# Side-chain replacements in a minibinder for a cAMP-binding domain

A binder for this site must cover a largely nonpolar helical surface while accommodating charged side chains and the exposed backbone of neighbouring loops. The target is a Rhodobacterales cAMP-binding domain, of the kind found in CRP and in the regulatory subunits of cAMP-dependent protein kinases.

Target sequence: MVLERLQQAARARLEAQASLRRFLRGEALLLRGDPGTSLMILKSGRAEISVTSAGGQKTILGVAEPEAILGDIACLDGGPRSADVFALEEASALVISRQEILRMLREDSESALLVIEALCEKARNASEMLEVKSLGSGAARLATCLLRLIEDGGGAAARDRVKVSQSWLGNYAGLTRENVNRQLRAWQSDGVAQVERGEIVILNHDALADIALEH

Starting design, a 90-residue minibinder: DEAVILVRLAIKLLKLAVKKGFSYEETLQLLEDFYEYFLENGGTIEAALDFIKKNFPDDFPSFLDDDDDDDDDDDDESEERILFMAYLFQ

Computed backbone of the complex, before any changes:
């Protein structure tokens, strides 16, 4: 795809200007309210993108996989971070300062087109993130979230396991932990999934996909 | 310099669409239309400004100044719009 190739070219230029940082599980890559003075390219590990209300209610907006670009729009805008980004596991990311990004734009006029194409892709991803929240069925929401977790993080290797807590899944699917647990027990009884210590194993991907489509 | 200006215009356009209550699909379509118009009309800042003037004539003057005067003071924004912006501007 042309957009993907253009994004790869801009990416190579960004990576040439970056420094590498490592993050422990639970460490913040970006904090809501901090100034947008850099962007990051995730190189290993996964990270959650989330907001927390004044009452402490957490909503997970998505999961960043290796090669995701984080904090780019706020960095270009110069505004504050609008959400937190936390490492879900040991992670590493390339960090590029706002000054370096602006230098790239001044030196390479074609890079502005790549940024605009990236804005379009971010808007599409944000629209897809909100689509899950609009699903009427809790089963469909949970199924969709699980499928995304196994598809995006697996690369070429098949992945059947999701290493997250049921409470975390509830924050991602917009469900209580109790509703997540009840749904997972039903799926275990039906041979669709299996709950293990700290993991959920998907036993029947096709059945899970059918549930995600039920609306 | 031109590249920085173009990117700034695109971000301002995105913010305007969200402020005006465009759906997520309408916002995506607007950015794609902006990009296509820019390319088809010479790839210049003048083309980018012409697109904005044609589509948002009442708002066009604000794109000509360097201030970002969009201090979001509307607490009635829908949860969906708030989450959309939170995802974009992390």
């Amino acid at each position: 795809m042309v957009l993907e190739r253009l994004q790869q070219a801009a990416r190579a230029r960004l990576e040439a200007q970056a420094s590498l940082r490592r993050f422990l599980r639970g460490e913040a890559l970006l904090l809501r309210g901090d100034p947008g003075t850099s962007l990051m390219i995730l190189k290993s590990g996964r990270a959650e993108i989330s907001v927390t209300s004044a009452g402490g209610q957490k909503t997970i907006l998505g999961v960043a996989e290796p090669e995701a670009i984080l904090g780019d729009i706020a960095c270009l805008d110069g505004g504050p971070r609008s959400a937190d980004v936390f490492a879900l596991e040991e992670a590493s990311a390339l960090v590029i300062s706002r000054q370096e990004i602006l230098r790239m734009l001044r030196e390479d006029s074609e890079s502005a087109l790549l940024v605009i194409e990236a804005l379009c892709e971010k808007a599409r991803n944000a629209s897809e993130m909100l689509e899950v929240k609009s699903l009427g069925s809790g089963a469909a929401r949970l199924a969709t979230c699980l499928l995304r977790l196994i598809e995006d993080g697996g690369g070429a290797a098949a992945r059947d396991r999701v290493k997250v807590s049921q409470s975390w899944l509830g924050n991602y699917a917009g469900l209580t932990r109790e509703n997540v647990n009840r749904q997972l027990r039903a799926w275990q009884s039906d041979g669709v999934a299996q709950v293990e210590r700290g993991e959920i194993v998907i036993l029947n991907h096709d059945a899970l996909a059918d549930i995600a489509l039920e609306h | 310099d031109e590249a920085v200006i173009l990117v700034r215009l695109a971000i301002k356009l995105l913010k305007l669409a969200v402020k005006k209550g465009f759906s997520y699909e309408e916002t995506l379509q607007l950015l794609e239309d902006f990009y296509e118009y820019f390319l088809e009309n010479g790839g210049t800042i003048e083309a980018a400004l012409d697109f904005i003037k044609k589509n948002f004539p009442d708002d066009f003057p604000s794109f000509l100044d360097d201030d970002d005067d969009d201090d979001d003071d509307d607490d009635d924004e829908s949860e969906e719009r708030i989450l959309f912006m939170a995802y974009l501007f992390q």

All structures and effects on binding are computed from predicted interfaces, and none is measured. Each variant is made from, and compared with, the running best, initially the starting design. Replacements always refer to the binder.

## 1. L88F+Q90E

At the binder's C-terminus, Leu88 rests against target Ile73, Lys122 and Ala126, while Gln90 touches Ala83 and hydrogen-bonds with Gly71, Arg81 and Ser82. The L88F+Q90E variant shows reduced predicted binding and is set aside. The complex cannot be modelled reliably, so new contacts are unknown. Either the larger ring or the added charge could disturb this end of the interface.

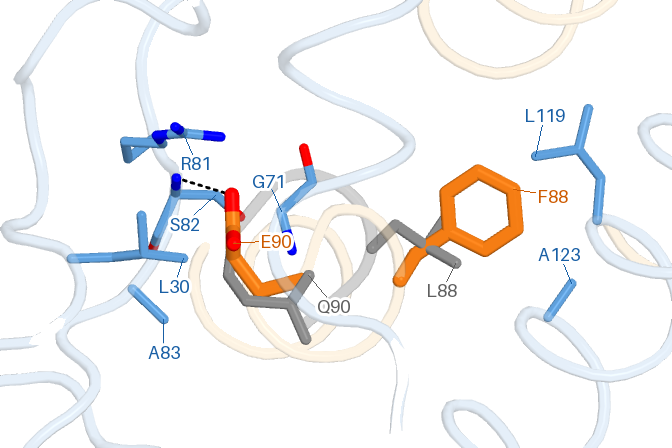
L88F and Q90E near target Gly71, Arg81, Ser82 and Ala123, with old side chains gray, new ones orange and target residues blue. The close-ups each come from a single predicted structure, whose polar contacts are dashed; a bond that most other predictions lack is treated as absent in the text.

## 2. F89M+Q90E

Binder Phe89 lies against target Ile73 and hydrogen-bonds to Ser82 through its backbone, next to the polar contacts of Gln90. Carrying F89M+Q90E, the modelled complex appears less stable than the running best. Met89 still reaches Ile73 but loses the bonds to Ser82. Glu90 bonds to the Ser82 backbone but no longer to Gly71 or Arg81. The thinner hydrogen-bond network is a plausible cause, though neither replacement is isolated.

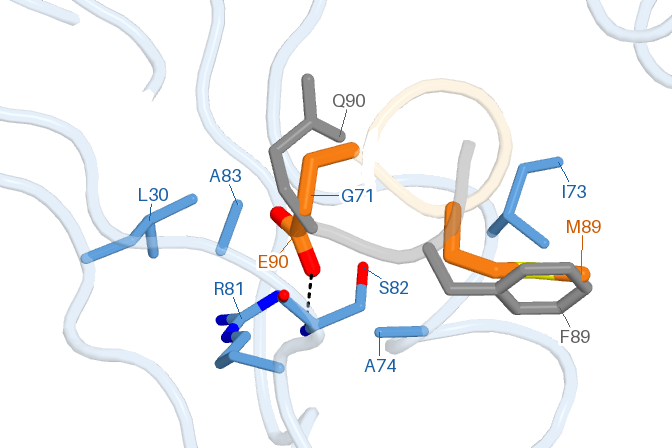
F89M and Q90E beside target Gly71, Ile73, Arg81 and Ser82.

## 3. L28Y+L88W

Leu28, on binder helix 2, contacts target Cys120 and Arg124, and Leu88 contacts Ile73, Lys122 and Ala126. Next to the running best, the L28Y+L88W variant is predicted to bind worse. Tyr28 retains only Cys120, and Trp88 trades Ile73 and Ala126 for Leu119 and Ala123. The salt bridge from binder Glu32 to target Arg124 also disappears. One or both rings may be too large to let the helices seat as before.

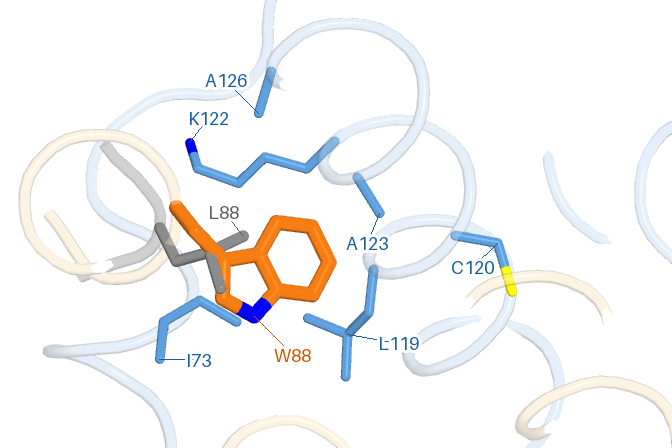
L88W among target Ile73, Leu119, Lys122, Ala123 and Ala126.

## 4. Y87M+Q90W

Binder Tyr87 spans target Ile49 and Leu61 on the strands and Asn125, Ala126 and Met129 on a helix; Gln90 bonds to the target's loops. Our model estimates that Y87M+Q90W diminishes binding. No dependable arrangement of the complex emerges. Methionine lacks tyrosine's broad face, and tryptophan cannot reproduce the bonding of a small amide, so either change may be responsible.

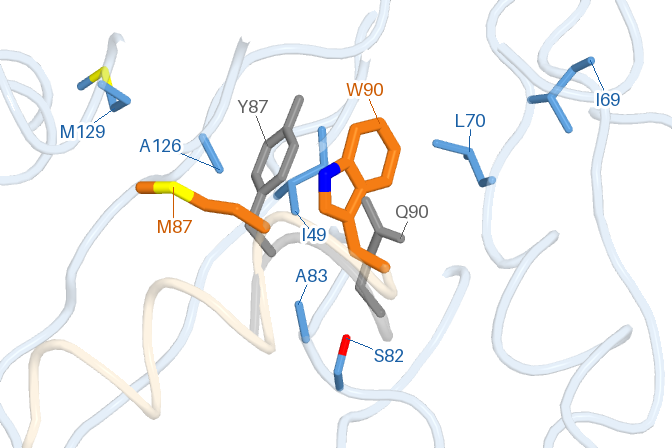
Y87M and Q90W near target Ile49, Ser82, Ala83, Ala126 and Met129.

## 5. K15R+L31F

Lys15, on binder helix 1, forms a salt bridge with target Asp77, and Leu31, on helix 2, touches Leu119. With K15R+L31F, predicted binding persists essentially unchanged, and the running best stands. Arg15 preserves the salt bridge, and Phe31 extends to Ile116 and Cys120. However, binder Glu32 loses target Arg124 and binder Tyr35 loses Glu117, which may cancel the benefit of the added packing.

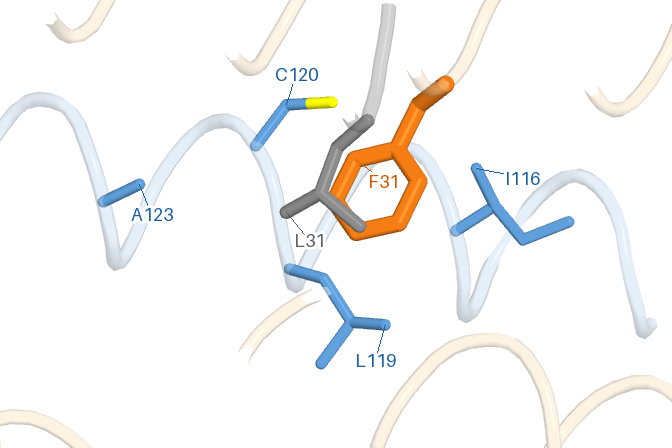
L31F facing target Ile116, Leu119, Cys120 and Ala123.

## 6. L28V

This replacement shortens binder Leu28, which touches target Cys120 and Arg124. The L28V variant shows greatly improved predicted binding and becomes the running best. Val28 sits against Cys120 and Ala123. Elsewhere, binder Glu80 gains target Leu130 and Gln90 gains Val85, while Tyr35 loses Glu117 and Phe38 loses Leu113. A compact side chain may let the helices settle together more comfortably, consistent with the poorer Tyr28 variant, although these contacts alone do not explain so large an effect.

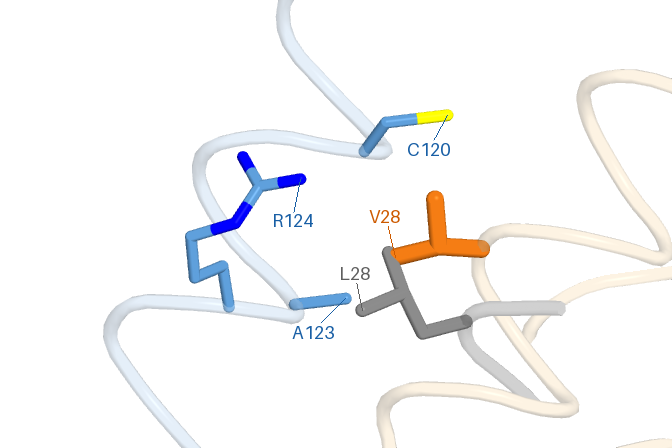
L28V beside target Cys120, Ala123 and Arg124.

## 7. F38L+L83I

In the running best, binder Phe38 has no persistent partner on the target, and Leu83, on helix 5, touches Leu61, Met129 and Lys133. Carrying F38L+L83I, the modelled complex appears more stable, and both replacements are carried forward. Leu38 restores contact with target Leu113, and Ile83 shifts to Thr59 and Leu130. Binder Leu14 also picks up target Leu119. A better aliphatic fit is the likely reason, but the gain cannot be assigned to either replacement.

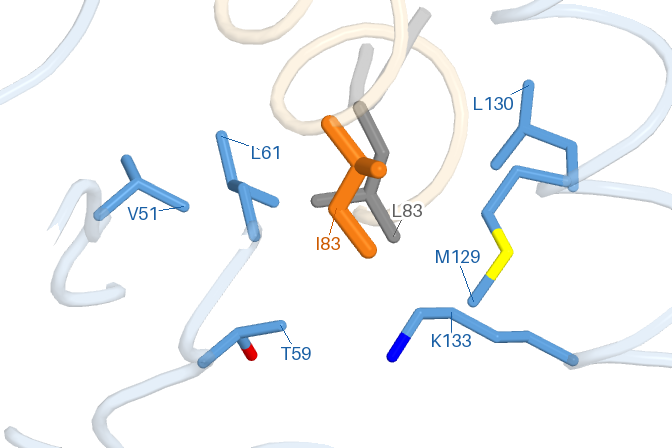
L83I among target Thr59, Leu61, Met129, Leu130 and Lys133.

## 8. L6H+F84H

Binder Leu6 touches target Ala112, and Phe84 covers Ala126, Ser127 and Leu130. Next to the running best, the L6H+F84H variant is predicted to bind far worse. Its placement on the target is too uncertain to give contacts. Both replacements put a polar imidazole against mostly nonpolar surface, where it would probably shed water without finding adequate hydrogen-bond partners.

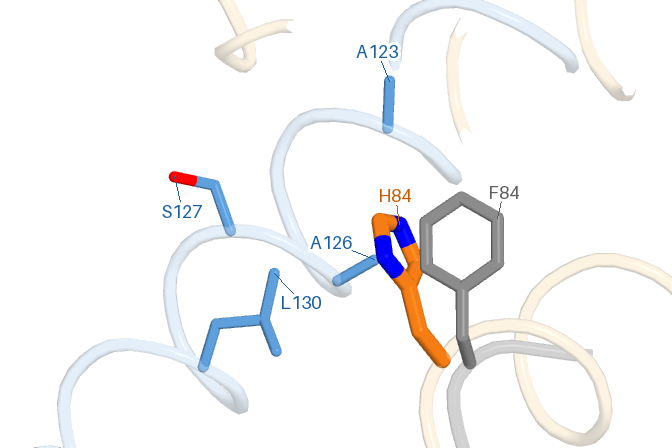
F84H near target Ala123, Ala126, Ser127 and Leu130.

## 9. V4A+I82K

Binder Val4 contacts target Leu102, Leu105 and Arg106, and Ile82 contacts Val51. Our model estimates that V4A+I82K leaves binding about the same, and the pair is not retained. Ala4 only grazes the leucines, Lys82 makes no lasting contact, and the salt bridge from binder Asp1 to target Arg106 is lost. These contacts may be peripheral, or offset as binder Ala3 gains target Ala112 and Leu88 regains Ile73 and Ala126.

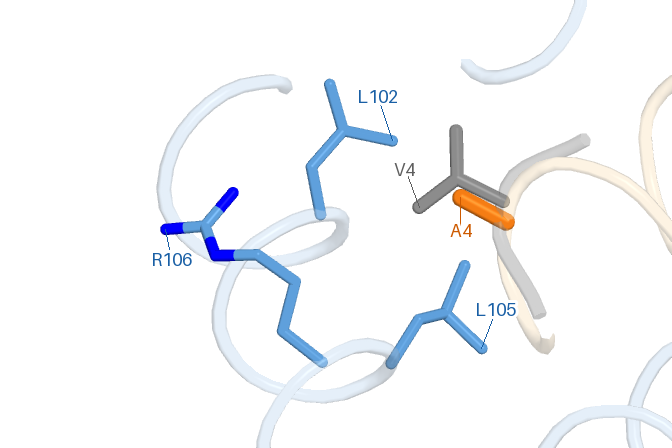
V4A beside target Leu102, Leu105 and Arg106.

## 10. D1S+Y24P

The binder's N-terminal Asp1 pairs with target Arg106, and Tyr24, on helix 2, touches Leu130. With D1S+Y24P, predicted binding improves, and this variant becomes the running best. Ser1 stays against Arg106 without a salt bridge, and Pro24 contacts Ser127. Binder Phe84 gains target Ala123, and Leu88 gains Ile73 and Ala126. Proline often suits the start of a helix, and its small ring may leave helix 5 more room, but its contribution is not separable from that of Ser1.

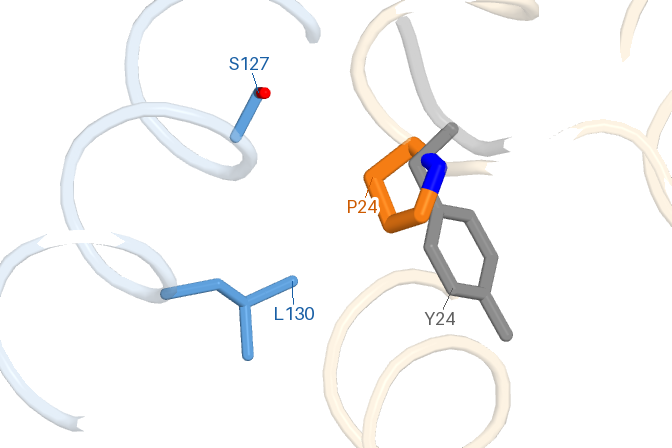
Y24P beside target Ser127 and Leu130.

## 11. K15E+L88R

Binder Lys15 pairs with target Asp77, and Leu88 now nestles among Ile73, Lys122, Ala123 and Ala126. The K15E+L88R variant shows sharply reduced predicted binding. Glu15 places a negative charge near Asp77, while Arg88 merely brushes Ile73 and Lys122. Binder Val7, Ile11 and Leu14 also lose contacts with target leucines. Repulsion at one position and a charge in a largely nonpolar pocket at the other could each contribute.

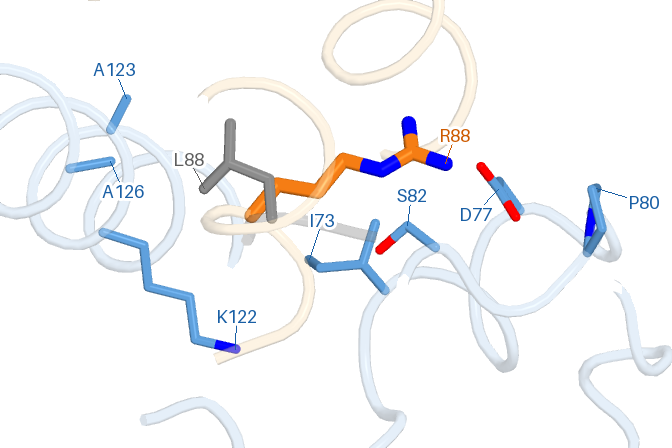
L88R near target Ile73, Lys122, Ala123 and Ala126.

## 12. Q29V

Gln29, on binder helix 2, makes only glancing contact with target Arg124. Carrying Q29V, the modelled complex appears about as stable as the running best, which is kept. Val29 is equally distant from any firm contact, suggesting that this position lies at the margin of the interface.

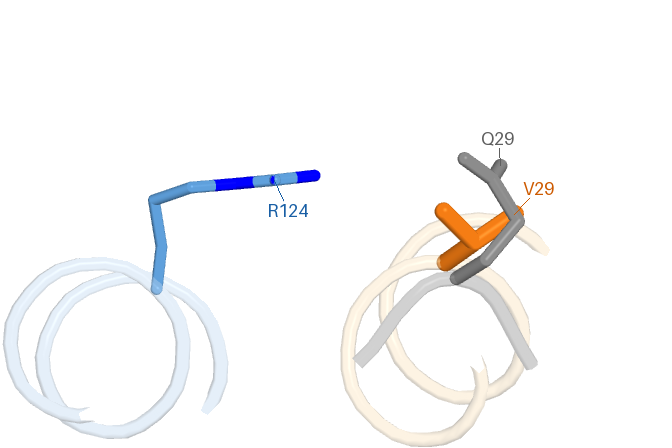
Q29V near target Arg124.

## 13. I11E

Ile11, on binder helix 1, lies against target Leu76 and Asp77. Next to the running best, the I11E variant is predicted to bind worse. Glu11 gives up that packing and brings its carboxylate close to Asp77, which also loses contact with binder Phe89. Lost nonpolar contact and like-charge repulsion probably act together.

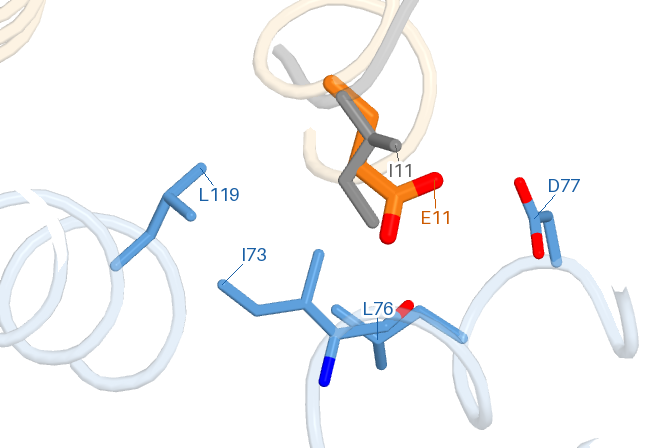
I11E beside target Ile73, Leu76, Asp77 and Leu119.

## 14. F34L+M85I

Binder Phe34 touches target Ile116, and Met85 hydrogen-bonds to Ser82 through its backbone. Our model estimates that F34L+M85I makes no appreciable difference to binding, and neither replacement is kept. Leu34 has no consistent target contact, while Ile85 preserves the bond, as expected for a main-chain interaction. The Phe34 contact seems dispensable, perhaps because binder Ala10 and Tyr35 also cover Ile116.

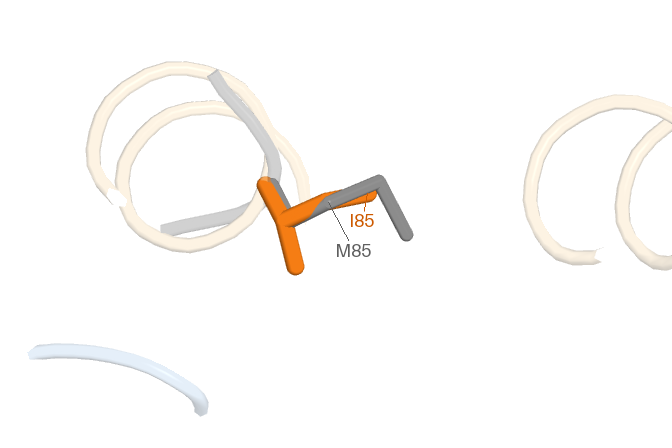
M85I, with no target residue close enough to be drawn.

## 15. Y35H

Binder Tyr35 lies across target Leu113, Ile116 and Glu117 and hydrogen-bonds to Glu117. With Y35H, predicted binding remains much as before, and tyrosine is retained. His35 keeps contact with Ile116 and Glu117 and bonds instead to the Leu113 backbone. Histidine is probably tolerated here because it finds a polar partner while still offering a flat ring.

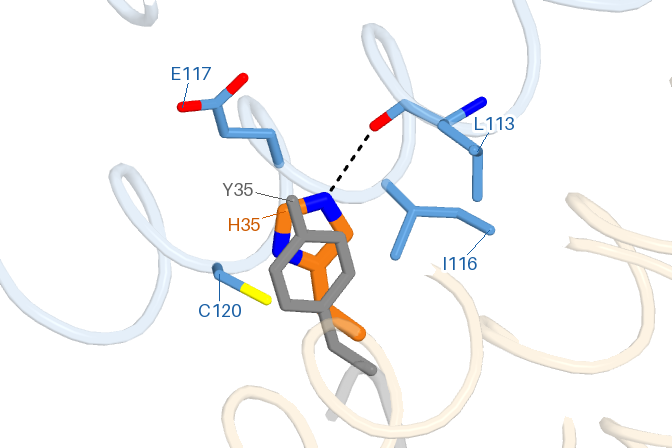
Y35H beside target Leu113, Ile116, Glu117 and Cys120.

## The resulting design and what the target favors

The overall best is variant 10, carrying D1S+Y24P+L28V+F38L+L83I. Its interface is modelled with confidence, and it is predicted to bind far better than the starting design.

Final sequence: SEAVILVRLAIKLLKLAVKKGFSPEETVQLLEDFYEYLLENGGTIEAALDFIKKNFPDDFPSFLDDDDDDDDDDDDESEERIIFMAYLFQ

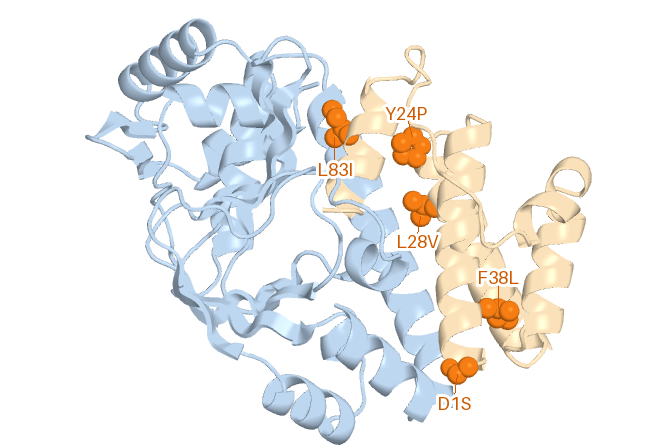
The final complex, with the target pale blue, the binder pale orange and side chains that differ from the start as orange spheres.

The predictions favor compact side chains along the target helix that bears Cys120. The clearest case is valine at binder position 28. Leu38 with Ile83, and Ser1 with Pro24, are favored as pairs. Binder Val7, Ile11, Leu14 and Leu31 supply nonpolar cover for target Leu76, Leu105 and Leu119. Near target Asp77, the models favor a hydrophobic residue at binder position 11 and lysine or arginine at 15.

At the binder's C-terminus, the predictions support keeping Phe84, Tyr87, Leu88 and Phe89 for packing, and Gln90 with the neighbouring backbone for hydrogen bonds to target Gly71, Arg81 and Ser82. This evidence comes from paired replacements. Binder positions 4, 29, 34, 35, 82 and 85 appear to tolerate the changes tried.

The features to avoid, as the predictions have it, are acidic residues near target Asp77 and, less individually resolved, large rings at binder positions 28 and 88, a charge at 88, histidine at 6 and 84, and glutamate or tryptophan at 90.